The binding site on ferrous iron transport protein A from Bacillus posed a problem of mixed chemistry. Nonpolar side chains and a glycine-containing loop lay beside charged residues, so a binder had to cover greasy surface without burying polar groups that lacked partners. The binder here was a nanobody of 123 residues. All structures and binding effects were computed rather than measured, and they may be mistaken.

Target sequence: MVLADLRQKEKAKIIDFSEVNELVQRRLIHLGMKEDAEICVKRKLPFGGPCMFETGGQCVSIRLHDAKQIRIEKL

Starting nanobody: QVQLVESGGGLAQAGGSLRLSCAASGRSLSDLFVAWFRQPPGKEREFVAAGDLDEGDTYYADSVKGRFTISRDNAKNTVYLQMNSLKPEDTAVYYCAAIELFPGITKKEYFYWGQGTQVTVSS

Co-folded model of the target and the binder:
Amino acid sequence: MVLADLRQKEKAKIIDFSEVNELVQRRLIHLGMKEDAEICVKRKLPFGGPCMFETGGQCVSIRLHDAKQIRIEKL
Amino acid sequence: QVQLVESGGGLAQAGGSLRLSCAASGRSLSDLFVAWFRQPPGKEREFVAAGDLDEGDTYYADSVKGRFTISRDNAKNTVYLQMNSLKPEDTAVYYCAAIELFPGITKKEYFYWGQGTQVTVSS
């Protein structure tokens, strides 16, 4: 499943984000995201809005388009 | 921080058109998800239109589909709402709202809101 499928307050671990564009990948890595990172969706906006999640004590927003390209395993 | 200023409201006749503008500052539009909301007199604020305009994805409330179009001008850092075939039911204060899109650290999970612009459609 992908990050975009995760509902608000659900937790998952990151499997793979190599399919997002390279600028997004570099920014995610800079924020400390890596394979097997644990995340929790804090807010999922309706109407195609961004997905907001917490990882490593930081809250990160990501475009819904990019969240569709991040593979996760629900915890 | 991100600031939003709406403009372009006013009085229109039924069947007429208006174009609303939402000028953003503090962040580039490419880093913002922008949505339009409206609050009709005596009613709760309701969704109108939204989009990730870099990816071409747009979303509209059923009541405005085919009549309203969201767009942007990156050079002016401005989002537009083109409102055609206006109806008296479109009378409301229109708000633009934005949230930061590009992966970045945030301490708050909320929209930035503009001050609103009044649209009045007479029959």
């Amino acid at each position: 499943m992908v990050l975009a499928d995760l509902r608000q307050k659900e937790k998952a671990k990151i499997i793979d984000f190599s399919e997002v564009n390279e600028l997004v990948q570099r920014r995610l890595i800079h924020l400390g995201m890596k394979e097997d990172a644990e995340i929790c969706v804090k807010r999922k906006l309706p109407f195609g809005g961004p997905c907001m999640f917490e990882t490593g004590g930081q809250c990160v927003s990501i475009r819904l388009h990019d969240a569709k390209q991040i593979r996760i395993e629900k915890l | 921080q991100v600031q939003l200023v709406e403009s372009g409201g006013g009085l229109a006749q039924a069947g007429g058109s208006l174009r609303l503008s939402c000028a953003a500052s503090g962040r580039s539009l490419s880093d913002l998800f922008v949505a339009w909301f409206r609050q009709p007199p005596g009613k709760e604020r309701e969704f109108v239109a939204a989009g990730d305009l870099d990816e071409g994805d747009t979303y509209y409330a059923d009541s405005v589909k085919g009549r309203f179009t969201i767009s942007r001008d990156n050079a002016k850092n401005t989002v537009y709402l083109q409102m055609n075939s206006l109806k008296p039911e479109d009378t409301a204060v229109y708000y633009c709202a934005a949230i930061e899109l590009f992966p970045g650290i945030t301490k708050k999970e909320y929209f930035y809101w503009g001050q609103g612009t009044q649209v009045t459609v007479s029959s």

Residues are numbered sequentially along each chain, not by an antibody scheme. Each variant was made from the running best, initially the starting nanobody, and compared with it.

## Variant 1: F33N+G104V+I105L

F33N+G104V+I105L was predicted to be harmful. The binder's Phe33, in CDR1, had rested on the target's Gly48, Gly49 and Pro50, while in CDR3 Gly104 grazed target Leu31 and Cys59, and Ile105 met target Gln58. A small amide may cover that loop poorly, but the variant had no reliable pose to test this against.

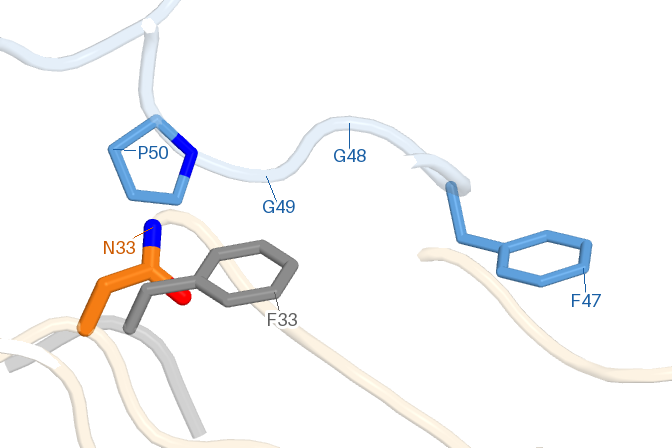
F33N beside target Phe47, Gly48, Gly49 and Pro50, with the old side chain gray, the new one orange and target residues blue. In every panel, a dashed line is a polar contact in that particular model; the text follows the consensus of the predictions, so the two can differ.

## Variant 2: Y59Q+I99P+G104R

The calculation disfavored Y59Q+I99P+G104R. The binder's Tyr59, in CDR2, had lain against target Phe47 and Gly48, and its Ile99, in CDR3, against target Leu45 and Pro50. The mutations removed a ring, constrained the backbone and replaced a glycine with a bulky cation. With the binding geometry uncertain, none could be singled out.

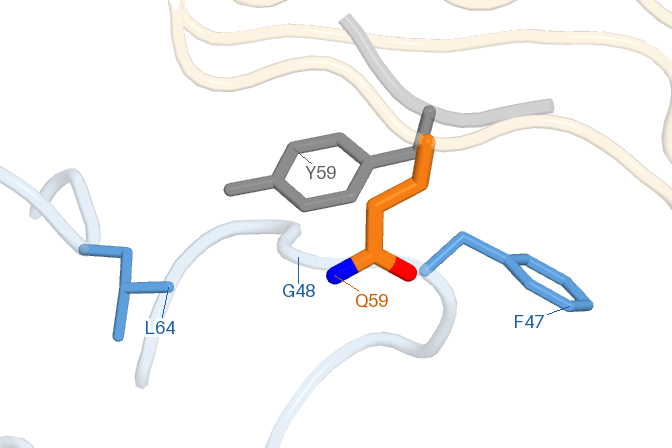
Y59Q near target Phe47, Gly48 and Leu64.

## Variant 3: F33E+F102S+G104N

F33E+F102S+G104N was much less likely to bind, by the model. It gave up two binder rings: Phe33 on the target's glycine loop and Phe102, in CDR3, against the target's helical Val24 and Arg27. No dependable complex emerged, and the combined loss of nonpolar surface was one possible cause.

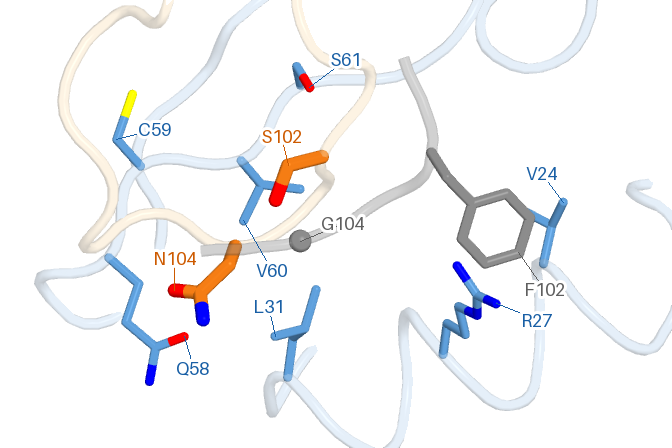
F102S and G104N, laid onto the earlier design's pose, near target Val24, Arg27, Leu31 and Cys59.

## Variant 4: Y59E+I99T+L101E

Y59E+I99T+L101E was predicted to be very harmful. The binder's Leu101, in CDR3, had touched target Pro50 and Arg63, adjoining the patch covered by Tyr59 and Ile99. All three became polar or charged, and the model could not place the binder with confidence. Stripping water from carboxylates on a largely nonpolar patch would probably be costly.

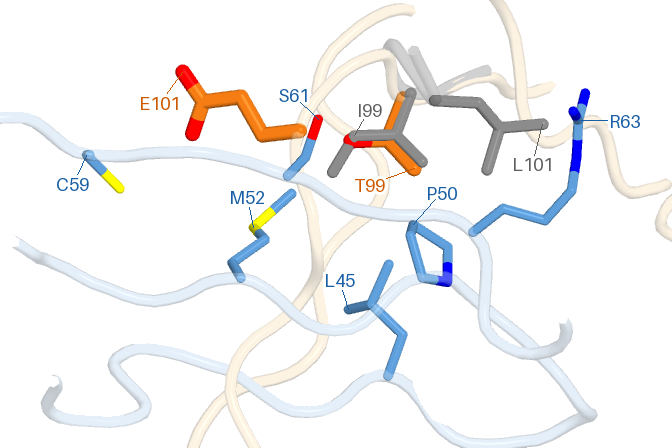
L101E and I99T, laid onto the earlier design's pose, near target Leu45, Pro50, Met52 and Arg63.

## Variant 5: F33Y

F33Y was predicted to be harmless, with no clear gain. The binder's Tyr33 still covered target Gly48, Gly49 and Pro50, and added a hydrogen bond to the backbone of target Phe47. That bond may only have replaced one to water. The running best kept Phe33.

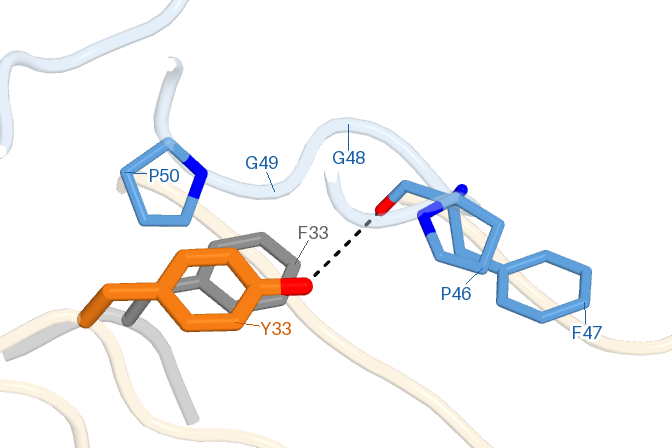
F33Y beside the target loop from Pro46 to Pro50.

## Variant 6: D52R+F102E+T106H

By the model, D52R+F102E+T106H was less likely to bind. The binder's Asp52, in CDR2, had formed a salt bridge with target Arg63, so arginine risked turning attraction into repulsion. The Phe102 ring was also removed, and CDR3's Thr106, which had touched target Cys59, was enlarged. The pose was too uncertain to separate these effects.

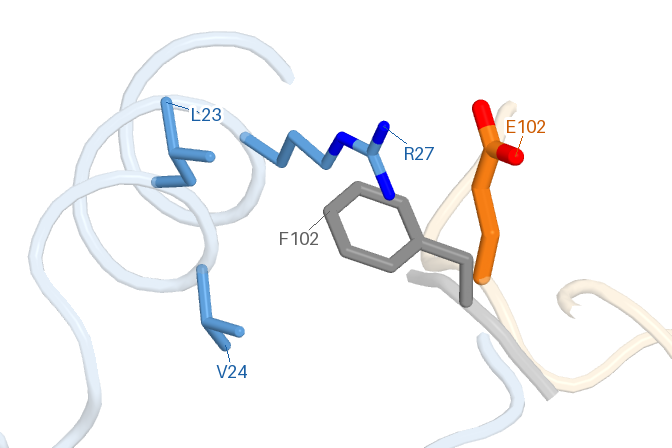
F102E near target Leu23, Val24 and Arg27.

## Variant 7: F102Y

The calculation neither favored nor disfavored F102Y. The binder's Tyr102 retained target Val24 and Arg27, reached Ile62, and made a hydrogen bond to Asp66 and a backbone-to-backbone bond with Ser61. These extra contacts brought no evident benefit, and the mutation was not kept.

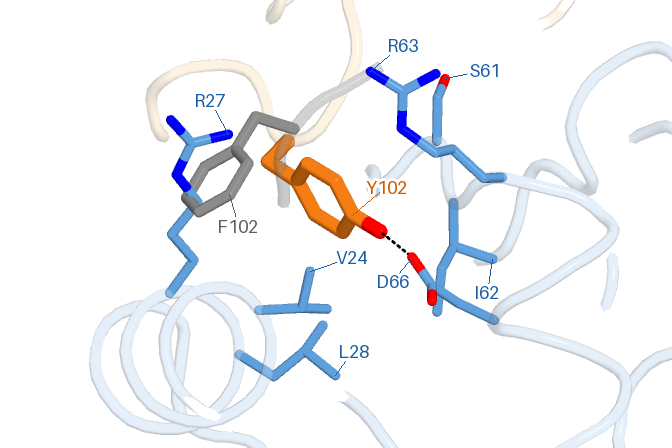
F102Y, with the old binder laid onto the new pose, near target Val24, Arg27, Ser61, Ile62 and Asp66.

## Variant 8: F102R+T106S+F111D

F102R+T106S+F111D was about as likely to bind as the running best, by the model. Yet the binder's Arg102 only brushed target Ser61, and CDR3 positions 106 and 111 lost their hold on target Cys59 and Leu45, respectively. The contacts did not explain this tolerance, but it suggested that Phe102 was dispensable in the starting design. The variant was set aside.

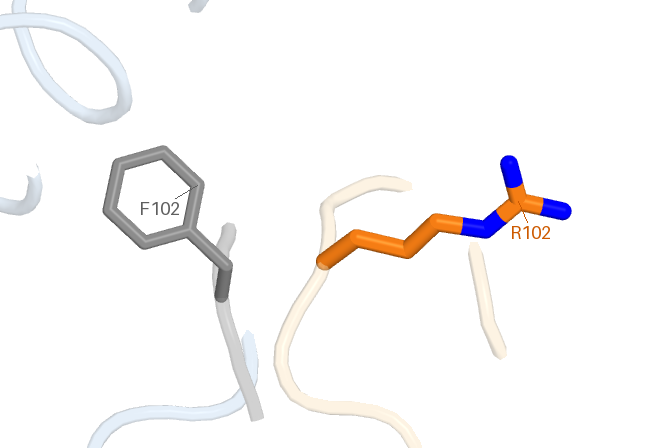
F102R, with the old binder laid onto the new pose and no target residue close enough to be drawn.

## Variant 9: Y59H

Y59H was predicted to be harmless but no improvement. Like tyrosine, the binder's His59 lay against target Phe47 and Gly48, suggesting that a smaller flat ring could do the same job. Tyr59 stayed.

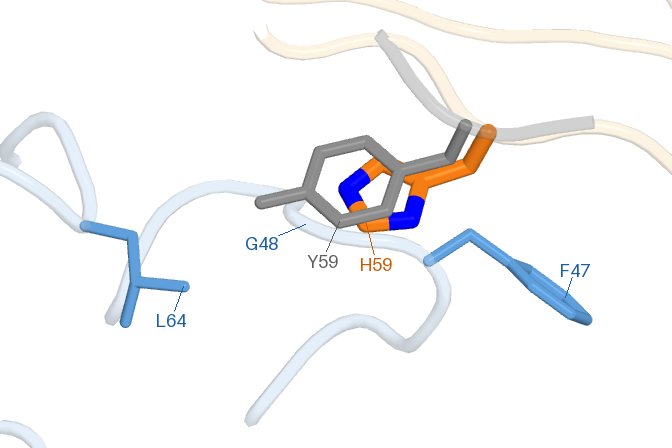
Y59H near target Phe47, Gly48 and Leu64.

## Variant 10: F33V+D52S+L101Y

F33V+D52S+L101Y was disfavored by the calculation. It shrank the binder side chain on the glycine loop, removed a charge that paired with target Arg63, and put a larger ring where Leu101 had fitted against target Pro50 and Arg63. Any of these could have mattered, and no trustworthy pose was available to decide.

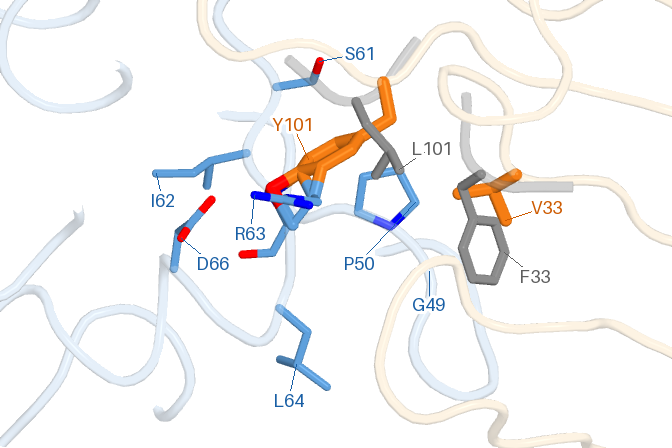
L101Y and F33V near target Gly49, Pro50, Ser61, Ile62 and Arg63.

## Variant 11: E55Y

E55Y was predicted to be helpful and became the running best. The binder's Glu55, in CDR2, had touched only target His65. Tyr55 lay against target Arg63, His65 and Asp66, and hydrogen-bonded to Asp66. Tyrosine plausibly suited this spot because its ring offered a broad face and its hydroxyl could donate to a carboxylate that glutamate would repel.

Nearby, the binder's Leu32 gained a backbone hydrogen bond to target Arg63, and its Asp54 settled against the same residue. The binder's Arg27 also approached the target's Arg27, a potentially repulsive pairing.

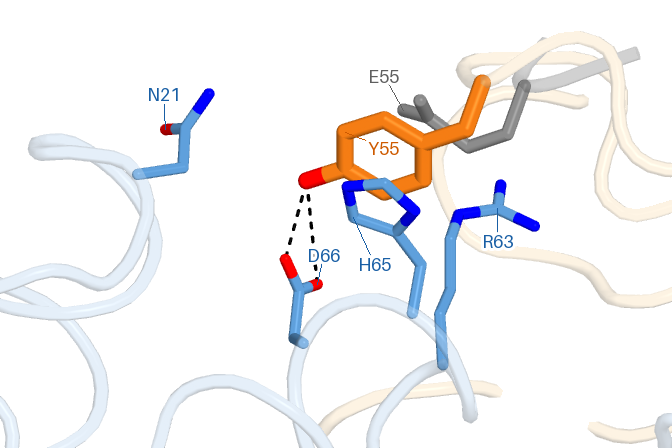
E55Y near target Asn21, Arg63, His65 and Asp66.

## Variant 12: F102Y+P103V+G104D

The calculation favored F102Y+P103V+G104D, which joined E55Y in the running best. By this stage the binder's Phe102 already sat among target Val24, Arg27, Leu28, Leu31, Val60 and Ile62, with a backbone bond to Ser61. Tyr102 left the leucines and Val60 but added hydrogen bonds to target Asp66, Arg27 and the backbone of Arg63.

Val103 made only glancing contacts where Pro103 had met target Ser61. Asp104 touched target Gln58 and bonded to the Cys59 backbone, while the backbone-to-backbone bond with Cys59 passed from binder position 104 to Ile105, which also gained target Met52. Removing proline may have let CDR3 refit along this strand. Since F102Y alone had been neutral in the starting design, no single mutation could take the credit.

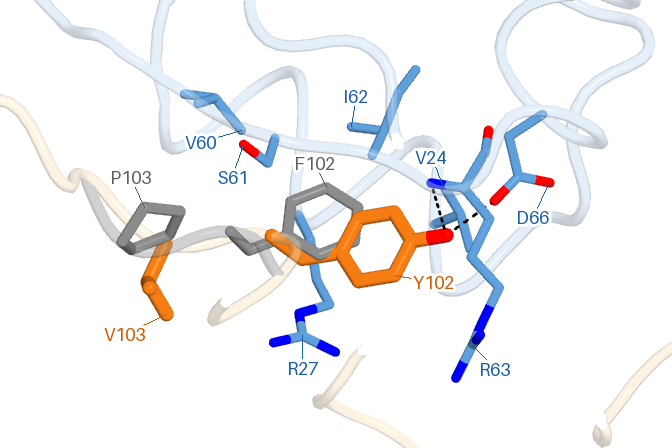
F102Y and P103V near target Val24, Arg27, Val60, Ser61, Arg63 and Asp66.

## Variant 13: F33Y

In this new background, F33Y was predicted to be harmless, again without gain. The binder's Tyr33 covered target Gly49 and Pro50 but no longer Gly48, and made no hydrogen bond. The hydroxyl appeared to add little, and Phe33 was retained.

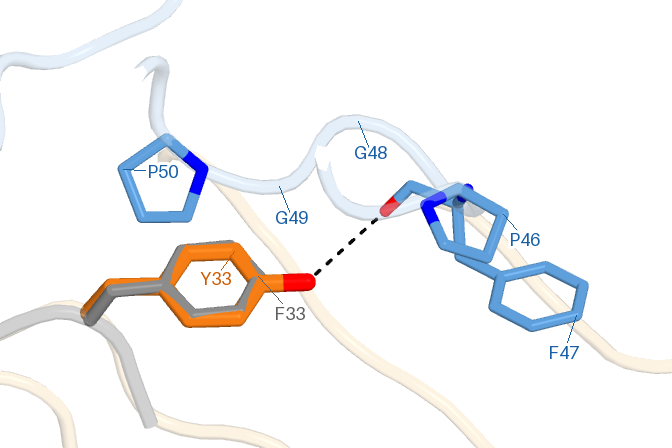
F33Y beside target Pro46, Phe47, Gly48, Gly49 and Pro50.

## Variant 14: L32H+D104E+T106V

L32H+D104E+T106V was strongly disfavored by the calculation. The binder's His32, in CDR1, lost the backbone bond to target Arg63. Glu104 still touched target Gln58, but neither it nor Val106 kept the hydrogen bonds that Asp104 and Thr106 had made to the target's Cys59 backbone. Glutamate may have been too long, and valine lacks threonine's hydroxyl. New contacts from the binder's Ile99 and Ile105 evidently did not compensate.

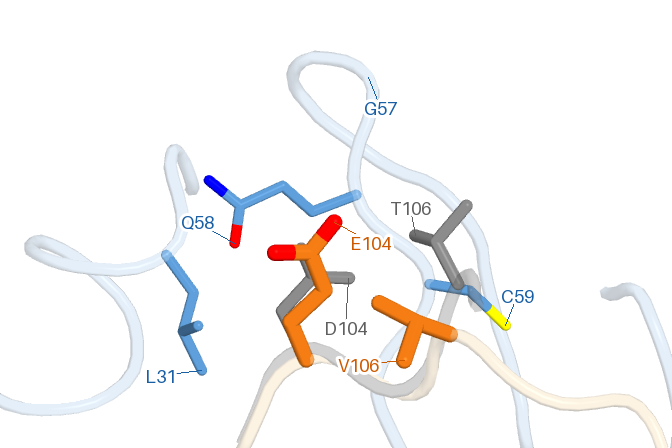
D104E and T106V near target Leu31, Gly57, Gln58 and Cys59.

## Variant 15: S30G+L32Y+Y102F

By the model, S30G+L32Y+Y102F was far less likely to bind. The binder's Gly30 preserved Ser30's backbone bond to target Arg63, but Tyr32 scarcely reached that residue. Phe102 still met target Val24, Arg27 and Ile62 while losing the hydrogen bonds to Arg27, Arg63 and Asp66. The bond from the binder's Thr106 to target Cys59 also disappeared. The thinner polar network probably mattered, though the hydroxyl's share was not isolated.

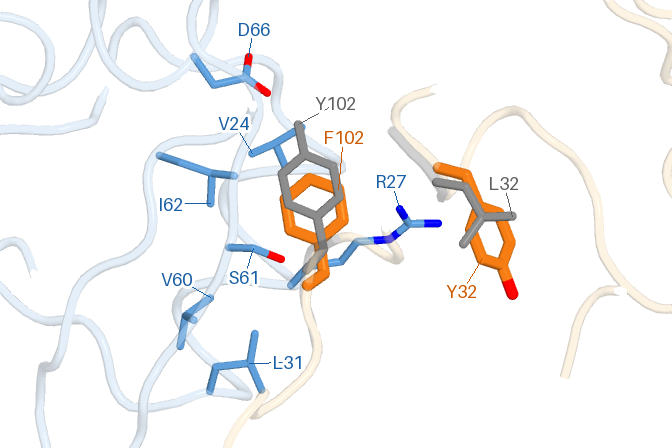
Y102F and L32Y, with target Val24, Arg27, Ser61, Ile62 and Asp66.

## Variant 16: R27W+Y59L+T106K

R27W+Y59L+T106K was predicted to be harmful. Replacing the binder's Arg27, in CDR1, removed the like-charge pairing with target Arg27, but tryptophan found no lasting contact. Leu59 held target Phe47 without Gly48, Lys106 lost the bond to target Cys59, and Ile105 no longer rested on target Met52 and Cys59. These losses seemed to outweigh any electrostatic relief.

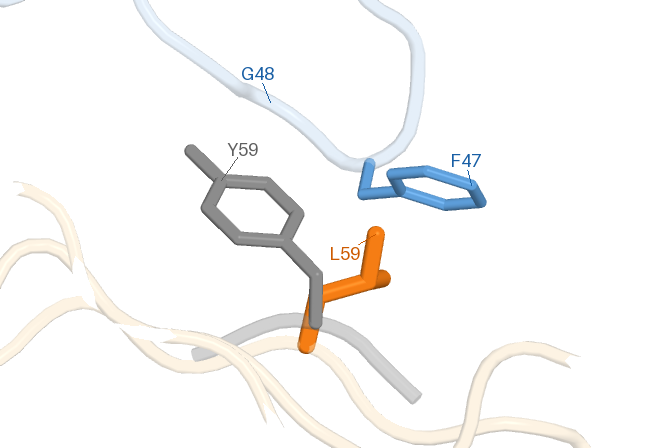
Y59L beside target Phe47 and Gly48.

## Variant 17: D54Q+I99L+Y102D

The calculation strongly disfavored D54Q+I99L+Y102D. The binder's Gln54, in CDR2, exchanged a salt bridge to target Arg63 for a hydrogen bond, and Leu99 kept target Pro50 while adding Met52. Asp102 formed salt bridges with target Arg27 and Arg63, but gave up Val24 and Ile62 and sat close to the like charge of Asp66. The new ion pairs apparently could not offset the combined losses.

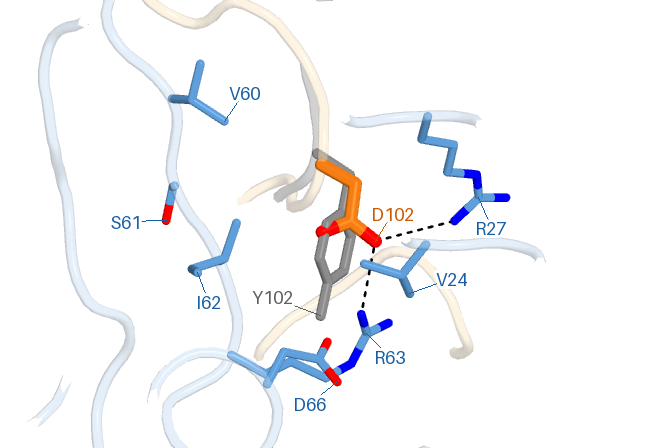
Y102D among target Val24, Arg27, Ile62, Arg63 and Asp66.

## Variant 18: A50L+Y102D+F111T

A50L+Y102D+F111T was much less likely to bind, by the model, and had no convincing pose. The binder's Ala50, in CDR2, had just grazed target Phe47, and its Phe111 had covered target Leu45. Crowding or lost coverage could have contributed, although this second poor result with Y102D cast suspicion on the aspartate.

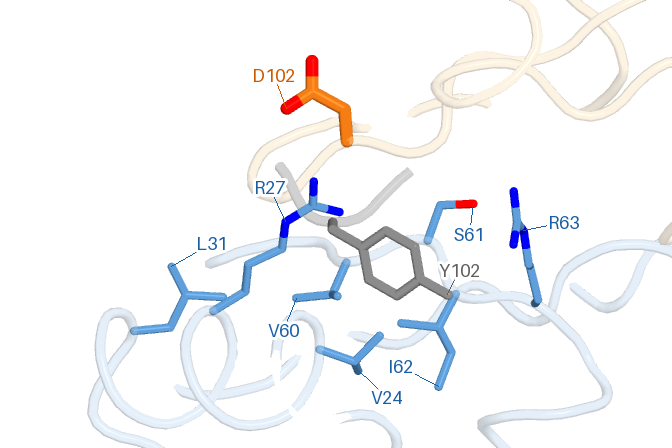
Y102D near target Val24, Arg27, Leu31, Ile62 and Arg63.

## Variant 19: S30D

S30D was predicted to be harmless and was not carried forward. The binder's Asp30 kept the hydrogen bond to target Arg63. Because the binder's backbone made this bond, as it had with serine and glycine, the side chain probably mattered little.

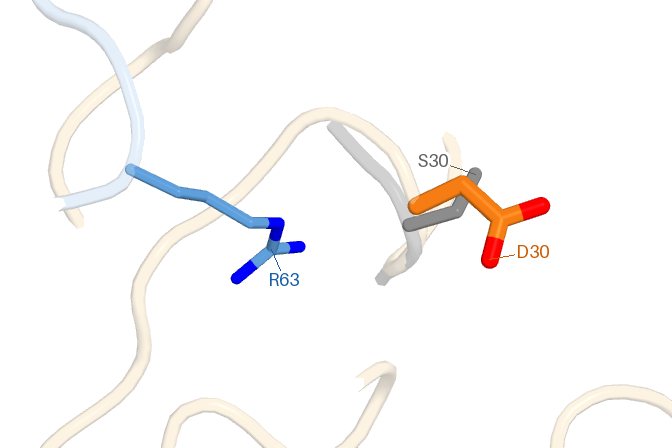
S30D beside target Arg63.

## What the target wanted

The best design overall carried E55Y+F102Y+P103V+G104D. It was predicted to be far more likely to bind than the starting nanobody, with moderate confidence in the modelled interface.

Final sequence: QVQLVESGGGLAQAGGSLRLSCAASGRSLSDLFVAWFRQPPGKEREFVAAGDLDYGDTYYADSVKGRFTISRDNAKNTVYLQMNSLKPEDTAVYYCAAIELYVDITKKEYFYWGQGTQVTVSS

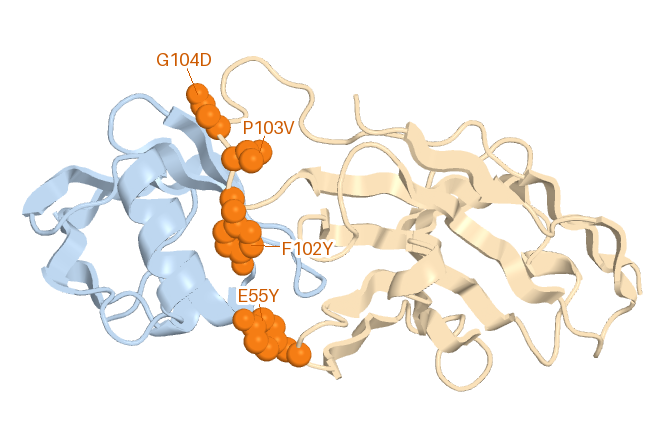
The final complex, with the target pale blue, the binder pale orange and side chains that differ from the start as orange spheres.

The predictions favored a binder that surrounded target Arg63 with carboxylates at positions 52 and 54 and backbone hydrogen bonds from positions 30 and 32. Tyrosines at binder positions 55 and 102 combined ring packing with hydrogen bonds to target Asp66. Tyr55 had the clearest support, whereas Tyr102 was favored only together with Val103 and Asp104. Along the target strand at Cys59, the preferred arrangement used short polar side chains, Asp104 and Thr106, on either side of the nonpolar Ile105.

On the target loop from Phe47 to Pro50, the predictions favored flat rings: phenylalanine or tyrosine at binder position 33, and tyrosine or histidine at 59. The binder's Ile99, Leu101, Tyr110 and Phe111 completed the nonpolar cover over target Pro50, Leu45 and Met52.

The calculations argued against putting carboxylates on that loop, removing the acidic partners of target Arg63, placing an acid at binder position 102, or giving up the hydrogen bonds to the target's Cys59 backbone. These warnings came from combined mutations, so they applied more firmly to the combinations than to any one residue.